Client: The target is an antibiotic biosynthesis monooxygenase family protein. The site spans several helices, the loops beside them and some neighbouring strands, and my binder is a nanobody.

Target sequence: MTQSESHVFRVDKFAVPDEARDEFLRQLLSKEDTIRAQPGFVQTFVLEQSSGPGEFNFVTIVEWENQDDFENARETIGALHERRNFDPQELFSRLGIEADIATYTQIDE

Starting nanobody: EVQLLESGGGEVQPGGSLRLSCAASGFTFSDFSISWYRQAPGKQREWVSTITKNGNTRYAESVKGRFTISRDNAKNTLYLQMSSLRAEDTAVYYCARMADLWGGEEGVDRTVWGQGTLVTVKP

Predicted structure:
Amino acid sequence: MTQSESHVFRVDKFAVPDEARDEFLRQLLSKEDTIRAQPGFVQTFVLEQSSGPGEFNFVTIVEWENQDDFENARETIGALHERRNFDPQELFSRLGIEADIATYTQIDE
Amino acid sequence: EVQLLESGGGEVQPGGSLRLSCAASGFTFSDFSISWYRQAPGKQREWVSTITKNGNTRYAESVKGRFTISRDNAKNTLYLQMSSLRAEDTAVYYCARMADLWGGEEGVDRTVWGQGTLVTVKP
């Protein structure tokens, strides 16, 4: 008995200090074309907080057709970062960026 | 459970030295970059130093030449050797594993902080 996998939403929330905004956005947006080209990519949203007391001022959402496609994309992008000597943990440490990362599925009605 | 536990803090005279340790558990320590931060009373938490998973080191300008970060992957332990200590180095020191977006273990992650160890440099 096999069930269809539901779409997977990777949601990254960031608390980005004001002085880090431009470098953070440059790095974030430089990956957009690669993400959109991955098998199983559905859509993406890059959001900046407009109001309210929430602690995360940026949120990105990427929707994938299934878990396997998300995992393959993660591996592909991770390998690209390695080849380019890009270390997100170093960037976040130096710039004071905190992140909260998880995957979600949509609750059926 | 991912945990970080700092130790080695204490009181020291100006010009003195201390070695801080951070014991890590609950994750494959060698796969991650790990950092030291500090927070003086009434101040923002500030970055001190990072050692990458590949062993490369980075330092805040205020501590270059005085502090040395290192790691022992066999013991899952991060170190900070502090020398030539000054009054402005007085702070609670924290180790941290920042979020890892696209690599390492499991894709779900957030920053993990230790509870901190107090370093007091006497005036």
């Amino acid at each position: 008995m096999t069930q269809s996998e539901s779409h997977v939403f990777r949601v990254d929330k960031f608390a980005v200090p004001d002085e880090a905004r431009d470098e953070f956005l440059r790095q974030l947006l430089s990956k957009e074309d690669t993400i959109r080209a991955q098998p199983g990519f559905v859509q993406t949203f890059v959001l900046e907080q407009s109001s309210g007391p929430g602690e995360f001022n940026f949120v990105t959402i990427v929707e994938w057709e299934n878990q396997d496609d998300f995992e393959n994309a993660r591996e592909t992008i991770g390998a690209l970062h390695e080849r380019r000597n890009f270390d997100p943990q170093e960037l976040f440490s130096r710039l004071g960026i905190e992140a909260d990362i998880a995957t979600y599925t949509q609750i059926d009605e | 459970e991912v945990q970080l536990l700092e130790s080695g803090g204490g009181e020291v005279q100006p010009g003195g030295s201390l070695r801080l340790s951070c014991a890590a558990s609950g994750f494959t320590f060698s796969d991650f970059s790990i950092s030291w931060y500090r927070q003086a009373p009434g101040k923002q938490r500030e970055w001190v130093s990072t050692i990458t998973k590949n062993g490369n080191t980075r330092y805040a300008e205020s501590v270059k030449g005085r502090f040395t970060i290192s790691r022992d992957n066999a013991k899952n332990t991060l170190y900070l050797q502090m020398s030539s200590l000054r009054a402005e180095d007085t702070a609670v020191y924290y180790c941290a594993r920042m979020a890892d977006l696209w690599g390492g273990e499991e894709g779900v992650d957030r920053t993990v902080w230790g509870q901190g160890t107090l370093v007091t440099v006497k005036p």

How does it sit on the target?

Consultant: Every structure and outcome here is a computed prediction, and none has been checked by experiment. Numbering runs sequentially along each chain, without an antibody scheme.

In CDR1, binder S33 hydrogen-bonds to target D87 and Q89, and S35 to target S93, which also meets framework Y37 and W47. In CDR2, K53 and R58 form salt bridges with target E82 and E90. CDR3 lays L101 and W102 against a largely hydrophobic patch, while its R110 pairs with target D100.

Client: What does V108P do in CDR3?

Consultant: It underperforms the starting design in silico. Binder V108 only grazes target I101 and A102, yet the mutant has no reliable pose. Proline restricts the backbone and removes an amide hydrogen, so it may disturb the loop's shape.

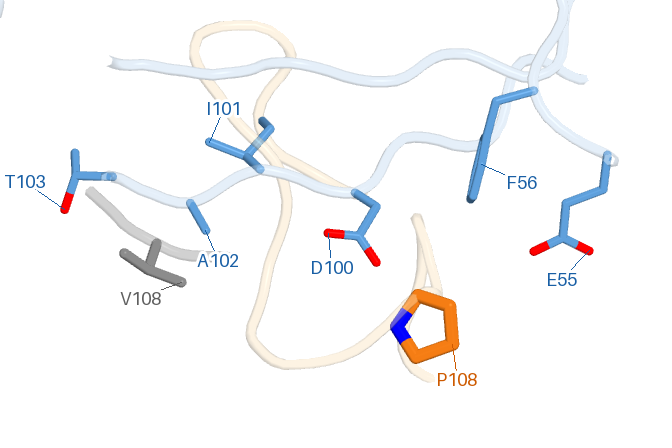
V108P overlaid on the earlier pose near target D100, I101 and A102, with the old side chain gray, the new one orange and target residues blue. Throughout, dashed lines are the polar contacts of just the one model drawn; the text follows the consensus of the predictions, so the two can differ.

Client: And S33R in CDR1?

Consultant: That mutant is inferior to the start by the score. The small serine fits against target Q89 and hydrogen-bonds to target D87. Arginine might seem a good partner for aspartate, but the complex cannot be modelled confidently, perhaps for lack of room.

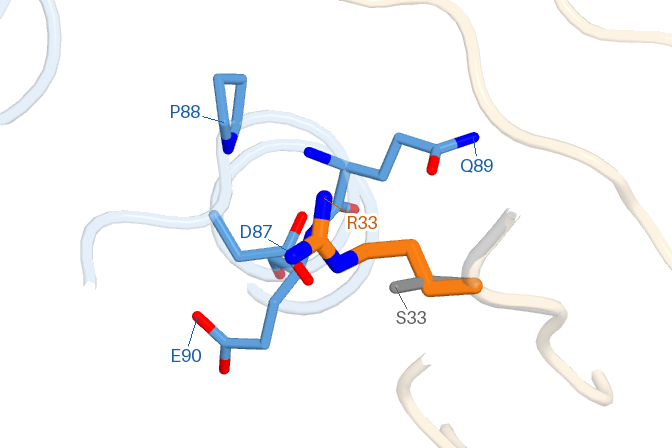
S33R overlaid on the earlier pose beside target D87, P88, Q89 and E90.

Client: What about R97G, at the base of CDR3?

Consultant: It is predicted to be damaging. Binder R97 makes only marginal contact with target Q89, which hardly explains why the pose becomes uncertain. Glycine may loosen the base of the loop.

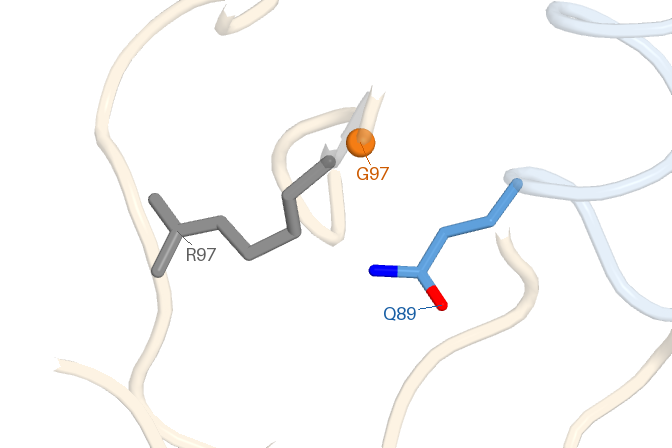
R97G beside target Q89.

Client: How does A99Y in the binder's CDR3 fare?

Consultant: It is predicted to bind more weakly, so the start remains the running best. The alanine lightly brushes target Q89, F92, A99 and I101. With tyrosine, no dependable pose emerges, suggesting that the gap is too narrow for a ring.

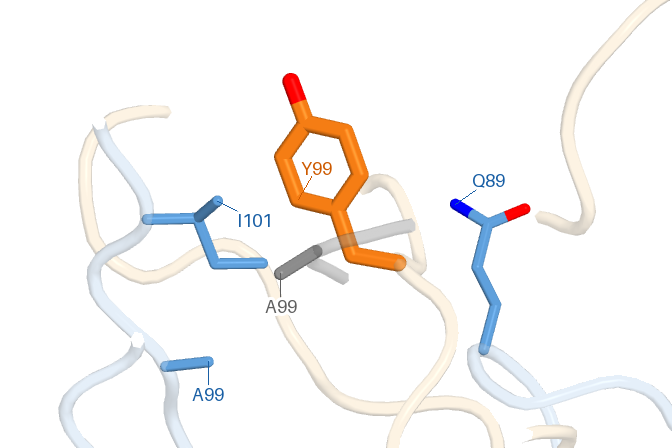
Binder A99Y overlaid on the earlier pose, with target Q89, A99 and I101.

Client: What happens with L101A in the same loop?

Consultant: It outperforms the start by a wide margin in silico and becomes the running best. Leucine rests against target F14, P88 and F92. Alanine keeps the backbone hydrogen bond to target R10 and touches target D12, F14, F92 and I101.

Next door, binder W102 trades target R74 and I77 for F24 and Q27. Binder D100 gains contact with target P88, while binder M98 stops packing against target Q89. Plausibly the smaller side chain lets the loop settle and seat its tryptophan better among the helices.

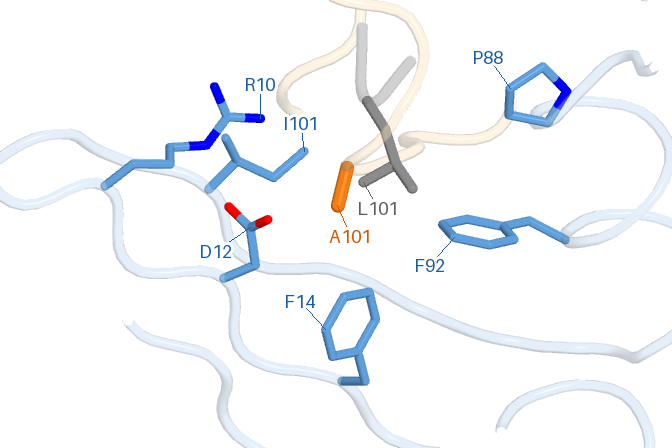
L101A among target R10, D12, F14, P88, F92 and I101.

Client: With L101A carried forward, what does W102M do?

Consultant: Predicted binding is far weaker. The tryptophan fills a pocket lined by target F14, F24, Q27, L28, K31, H81, F86, P88 and F92. Methionine reaches much of that lining but loses F14 and H81, and its backbone hydrogen bond goes to K31 instead of H81. Binder A101 also loses its bond to target R10. A slim, flexible chain probably cannot replace a broad ring in this aromatic pocket.

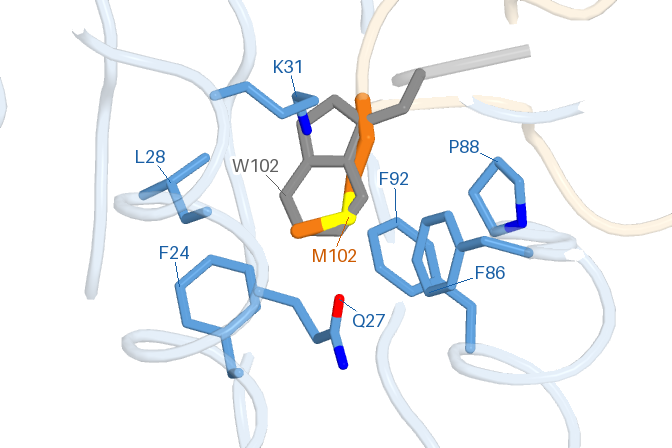
W102M amid target F24, Q27, L28, K31, F86, P88 and F92.

Client: And A99W on the binder?

Consultant: By the score, it is far inferior to the running best. Alanine here just skims target F92 and A99, and the tryptophan mutant cannot be placed with confidence. As with tyrosine, crowding is a likely cause.

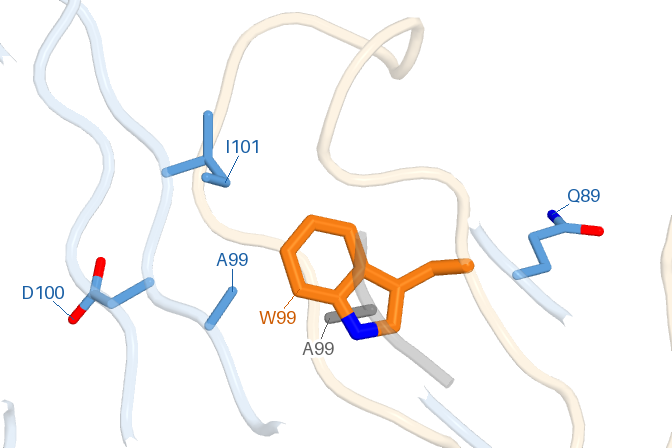
Binder A99W near target Q89, A99, D100 and I101.

Client: What about A99L, which has no ring?

Consultant: This substitution is predicted to be severely damaging. Alanine's light contacts again give way to an uncertain pose. All three larger residues fare poorly, which points to size more than aromatic character.

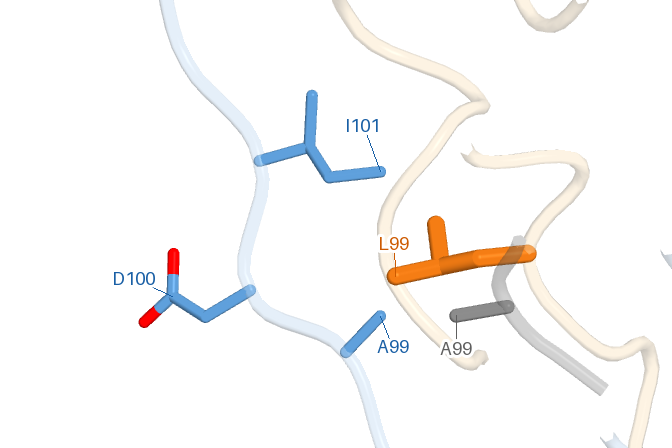
Binder A99L near target A99, D100 and I101.

Client: How does T52A in CDR2 compare?

Consultant: It underperforms the running best in silico. Threonine lies against target D87 and E90, whereas alanine scarcely reaches D87. Farther off, binder T111 loses a hydrogen bond to target E98. Threonine seems to supply useful packing beside these acidic residues.

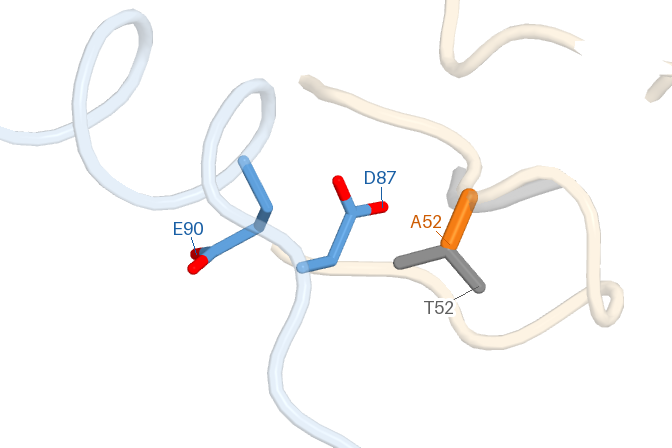
T52A beside target D87 and E90.

Client: What does D109Y do in CDR3?

Consultant: It is predicted to be advantageous and joins L101A in the running best. Both residues contact target I101, but tyrosine adds a hydrogen bond to target R74, and binder R58 gains contact with target R94. A ring with a polar tip may suit a spot that has both a hydrophobic and a charged neighbour.

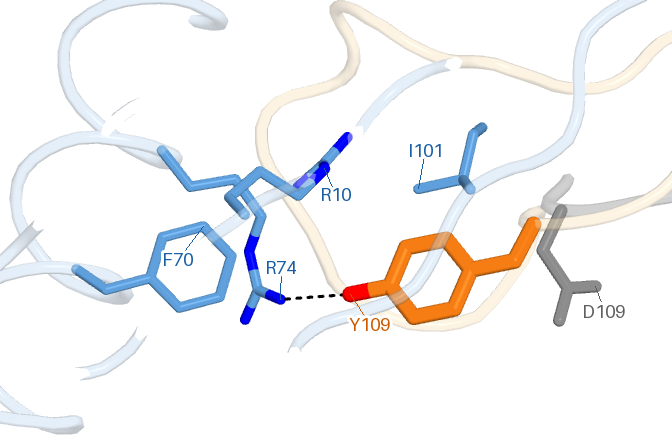
D109Y with target R10, F70, R74 and I101.

Client: And if that position then takes Y109L?

Consultant: The mutant underperforms heavily in silico, so tyrosine stays. Leucine still touches target I101 and forms a backbone hydrogen bond with it, but the bond to target R74 goes. So do the links from binder K53 to target E82 and binder T111 to target E98. New contacts with target E98 and A99 do not compensate, suggesting that hydrophobicity alone is insufficient here.

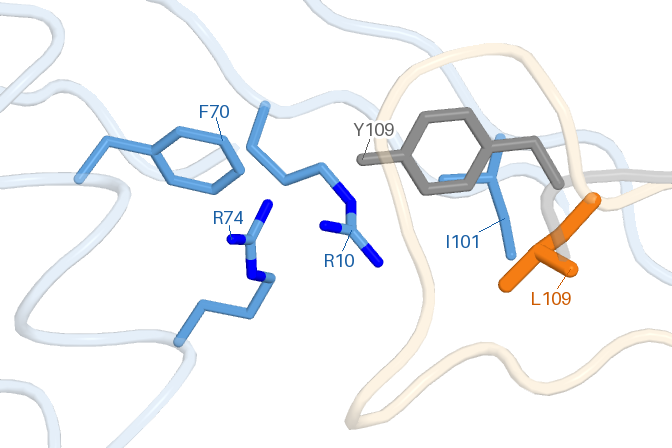
Y109L with target R10, F70, R74 and I101.

Client: What about F32D in CDR1?

Consultant: It is predicted to bind much more weakly than the running best. Phenylalanine hardly meets target Q89, while aspartate hydrogen-bonds to it. Despite some gains elsewhere, binder W47, A101 and W102 lose packing against target S93, F14 and H81, respectively. The negative charge may be unwelcome near the target's acidic D87 and E90.

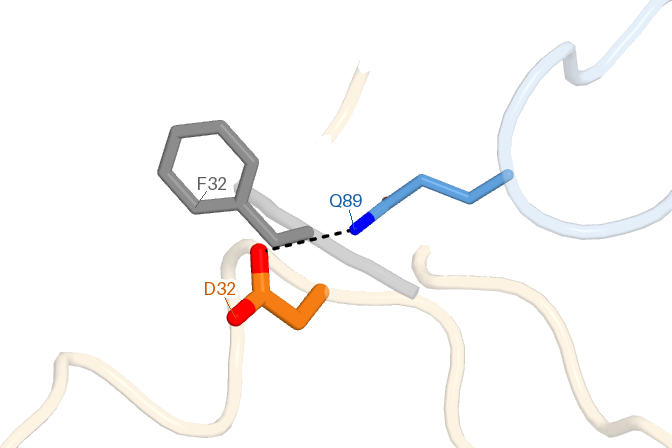
F32D beside target Q89.

Client: How does M98T in CDR3 fare?

Consultant: The substitution is predicted to be highly damaging. Threonine keeps methionine's contact with target S93 but loses the backbone hydrogen bond to target Q89, and the pose shifts. CDR3 picks up other contacts, while binder S33 loses its bond to target D87 and binder K53 its bridge to target E82. The short, branched side chain may support the original orientation poorly.

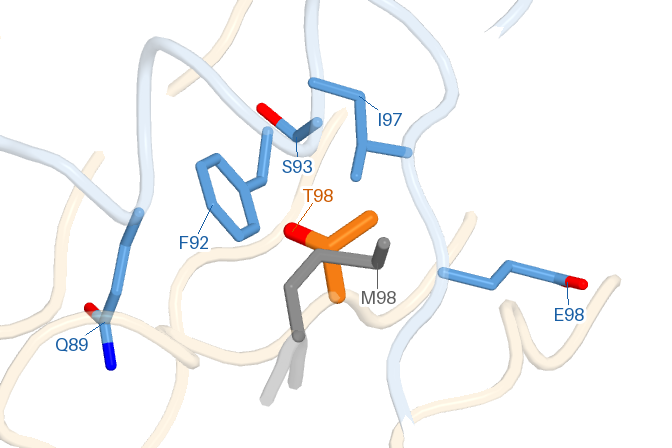
M98T near target Q89, F92, S93, I97 and E98.

Client: What about F32S in CDR1?

Consultant: It is superior by the score, making L101A+D109Y+F32S the running best. Serine, like phenylalanine, only grazes target Q89, so direct contact does not explain the gain.

Elsewhere, binder D100 swaps packing for a hydrogen bond with target Q89, binder E106 gains a salt bridge to target R10, and binder A99 meets target A99. Binder M98 and A101 lose their backbone bonds to the target. Perhaps a small, neutral residue lets CDR3 adjust without the cost of aspartate's charge.

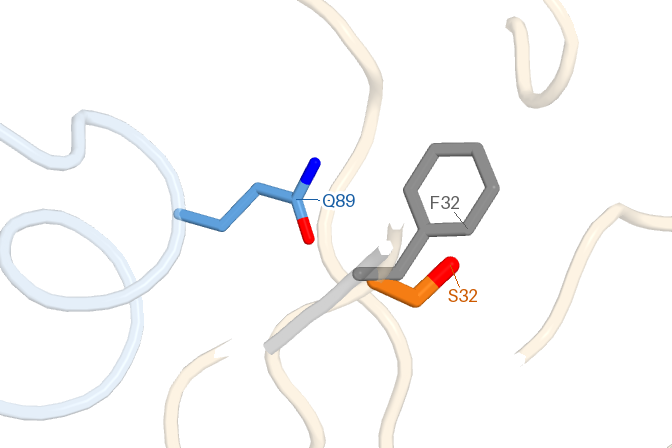
F32S beside target Q89.

Client: What does K53R do in CDR2?

Consultant: Weaker binding is predicted. Lysine forms a salt bridge with target E82, whereas arginine loses it and only brushes target D87 and Q89. The charge is unchanged, so side-chain geometry probably matters.

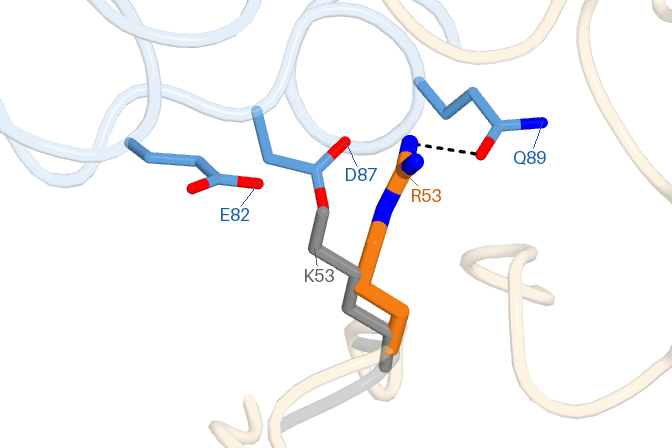
K53R with target E82, D87 and Q89.

Client: And M98S in CDR3?

Consultant: It is far inferior by the score, and the running best stands. Methionine in this design lies across target Q89, F92 and S93. Serine makes a backbone hydrogen bond to Q89 but packs only against S93. Among other rearrangements, binder D100 and W102 lose hydrogen bonds to target Q89 and H81. Taken with M98T, this suggests that the position needs a long, nonpolar side chain.

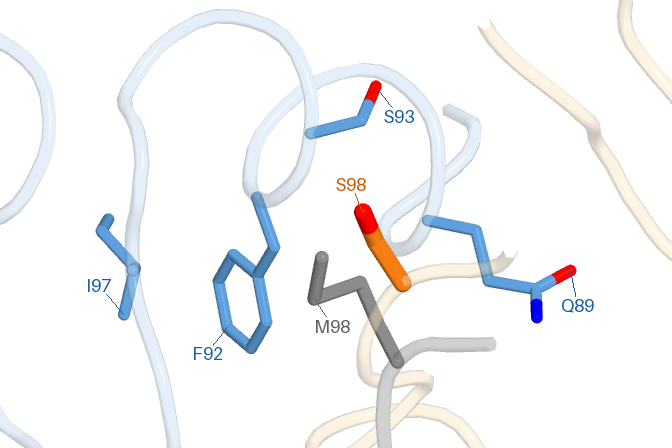
M98S near target Q89, F92, S93 and I97.

Client: Which design is best overall?

Consultant: F32S+L101A+D109Y, which has a confidently modelled interface and is predicted to bind far more tightly than the start.

Its sequence: EVQLLESGGGEVQPGGSLRLSCAASGFTFSDSSISWYRQAPGKQREWVSTITKNGNTRYAESVKGRFTISRDNAKNTLYLQMSSLRAEDTAVYYCARMADAWGGEEGVYRTVWGQGTLVTVKP

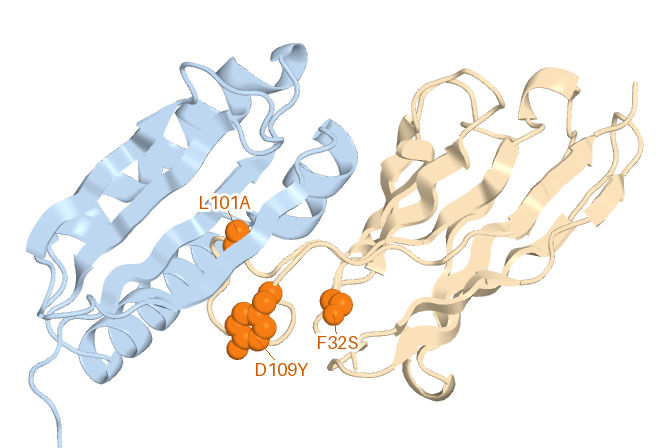
The whole final complex, with the target pale blue, the binder pale orange and the side chains of F32S+L101A+D109Y as orange spheres.

Client: So what does this target want from a binder?

Consultant: The predictions favor a large aromatic, binder W102, in the pocket around target F14, F24 and F92, with a small alanine beside it at 101. They also favor methionine at binder 98, tyrosine at 109 against target I101, and a small, neutral serine at 32.

Around that core, they favor keeping binder S33 and T52 against target D87, K53 paired with target E82, and R97 at the base of CDR3. Framework contacts with target S93 and E98 and backbone pairing with target A99 and I101 round out the modelled interface.

They disfavor bulk at binder 33 and 99, short polar residues at 98, aspartate at 32, leucine at 109, glycine at 97 and proline at 108. Even mild-looking swaps such as K53R or W102M carry a predicted cost, so shape appears to matter alongside charge and hydrophobicity.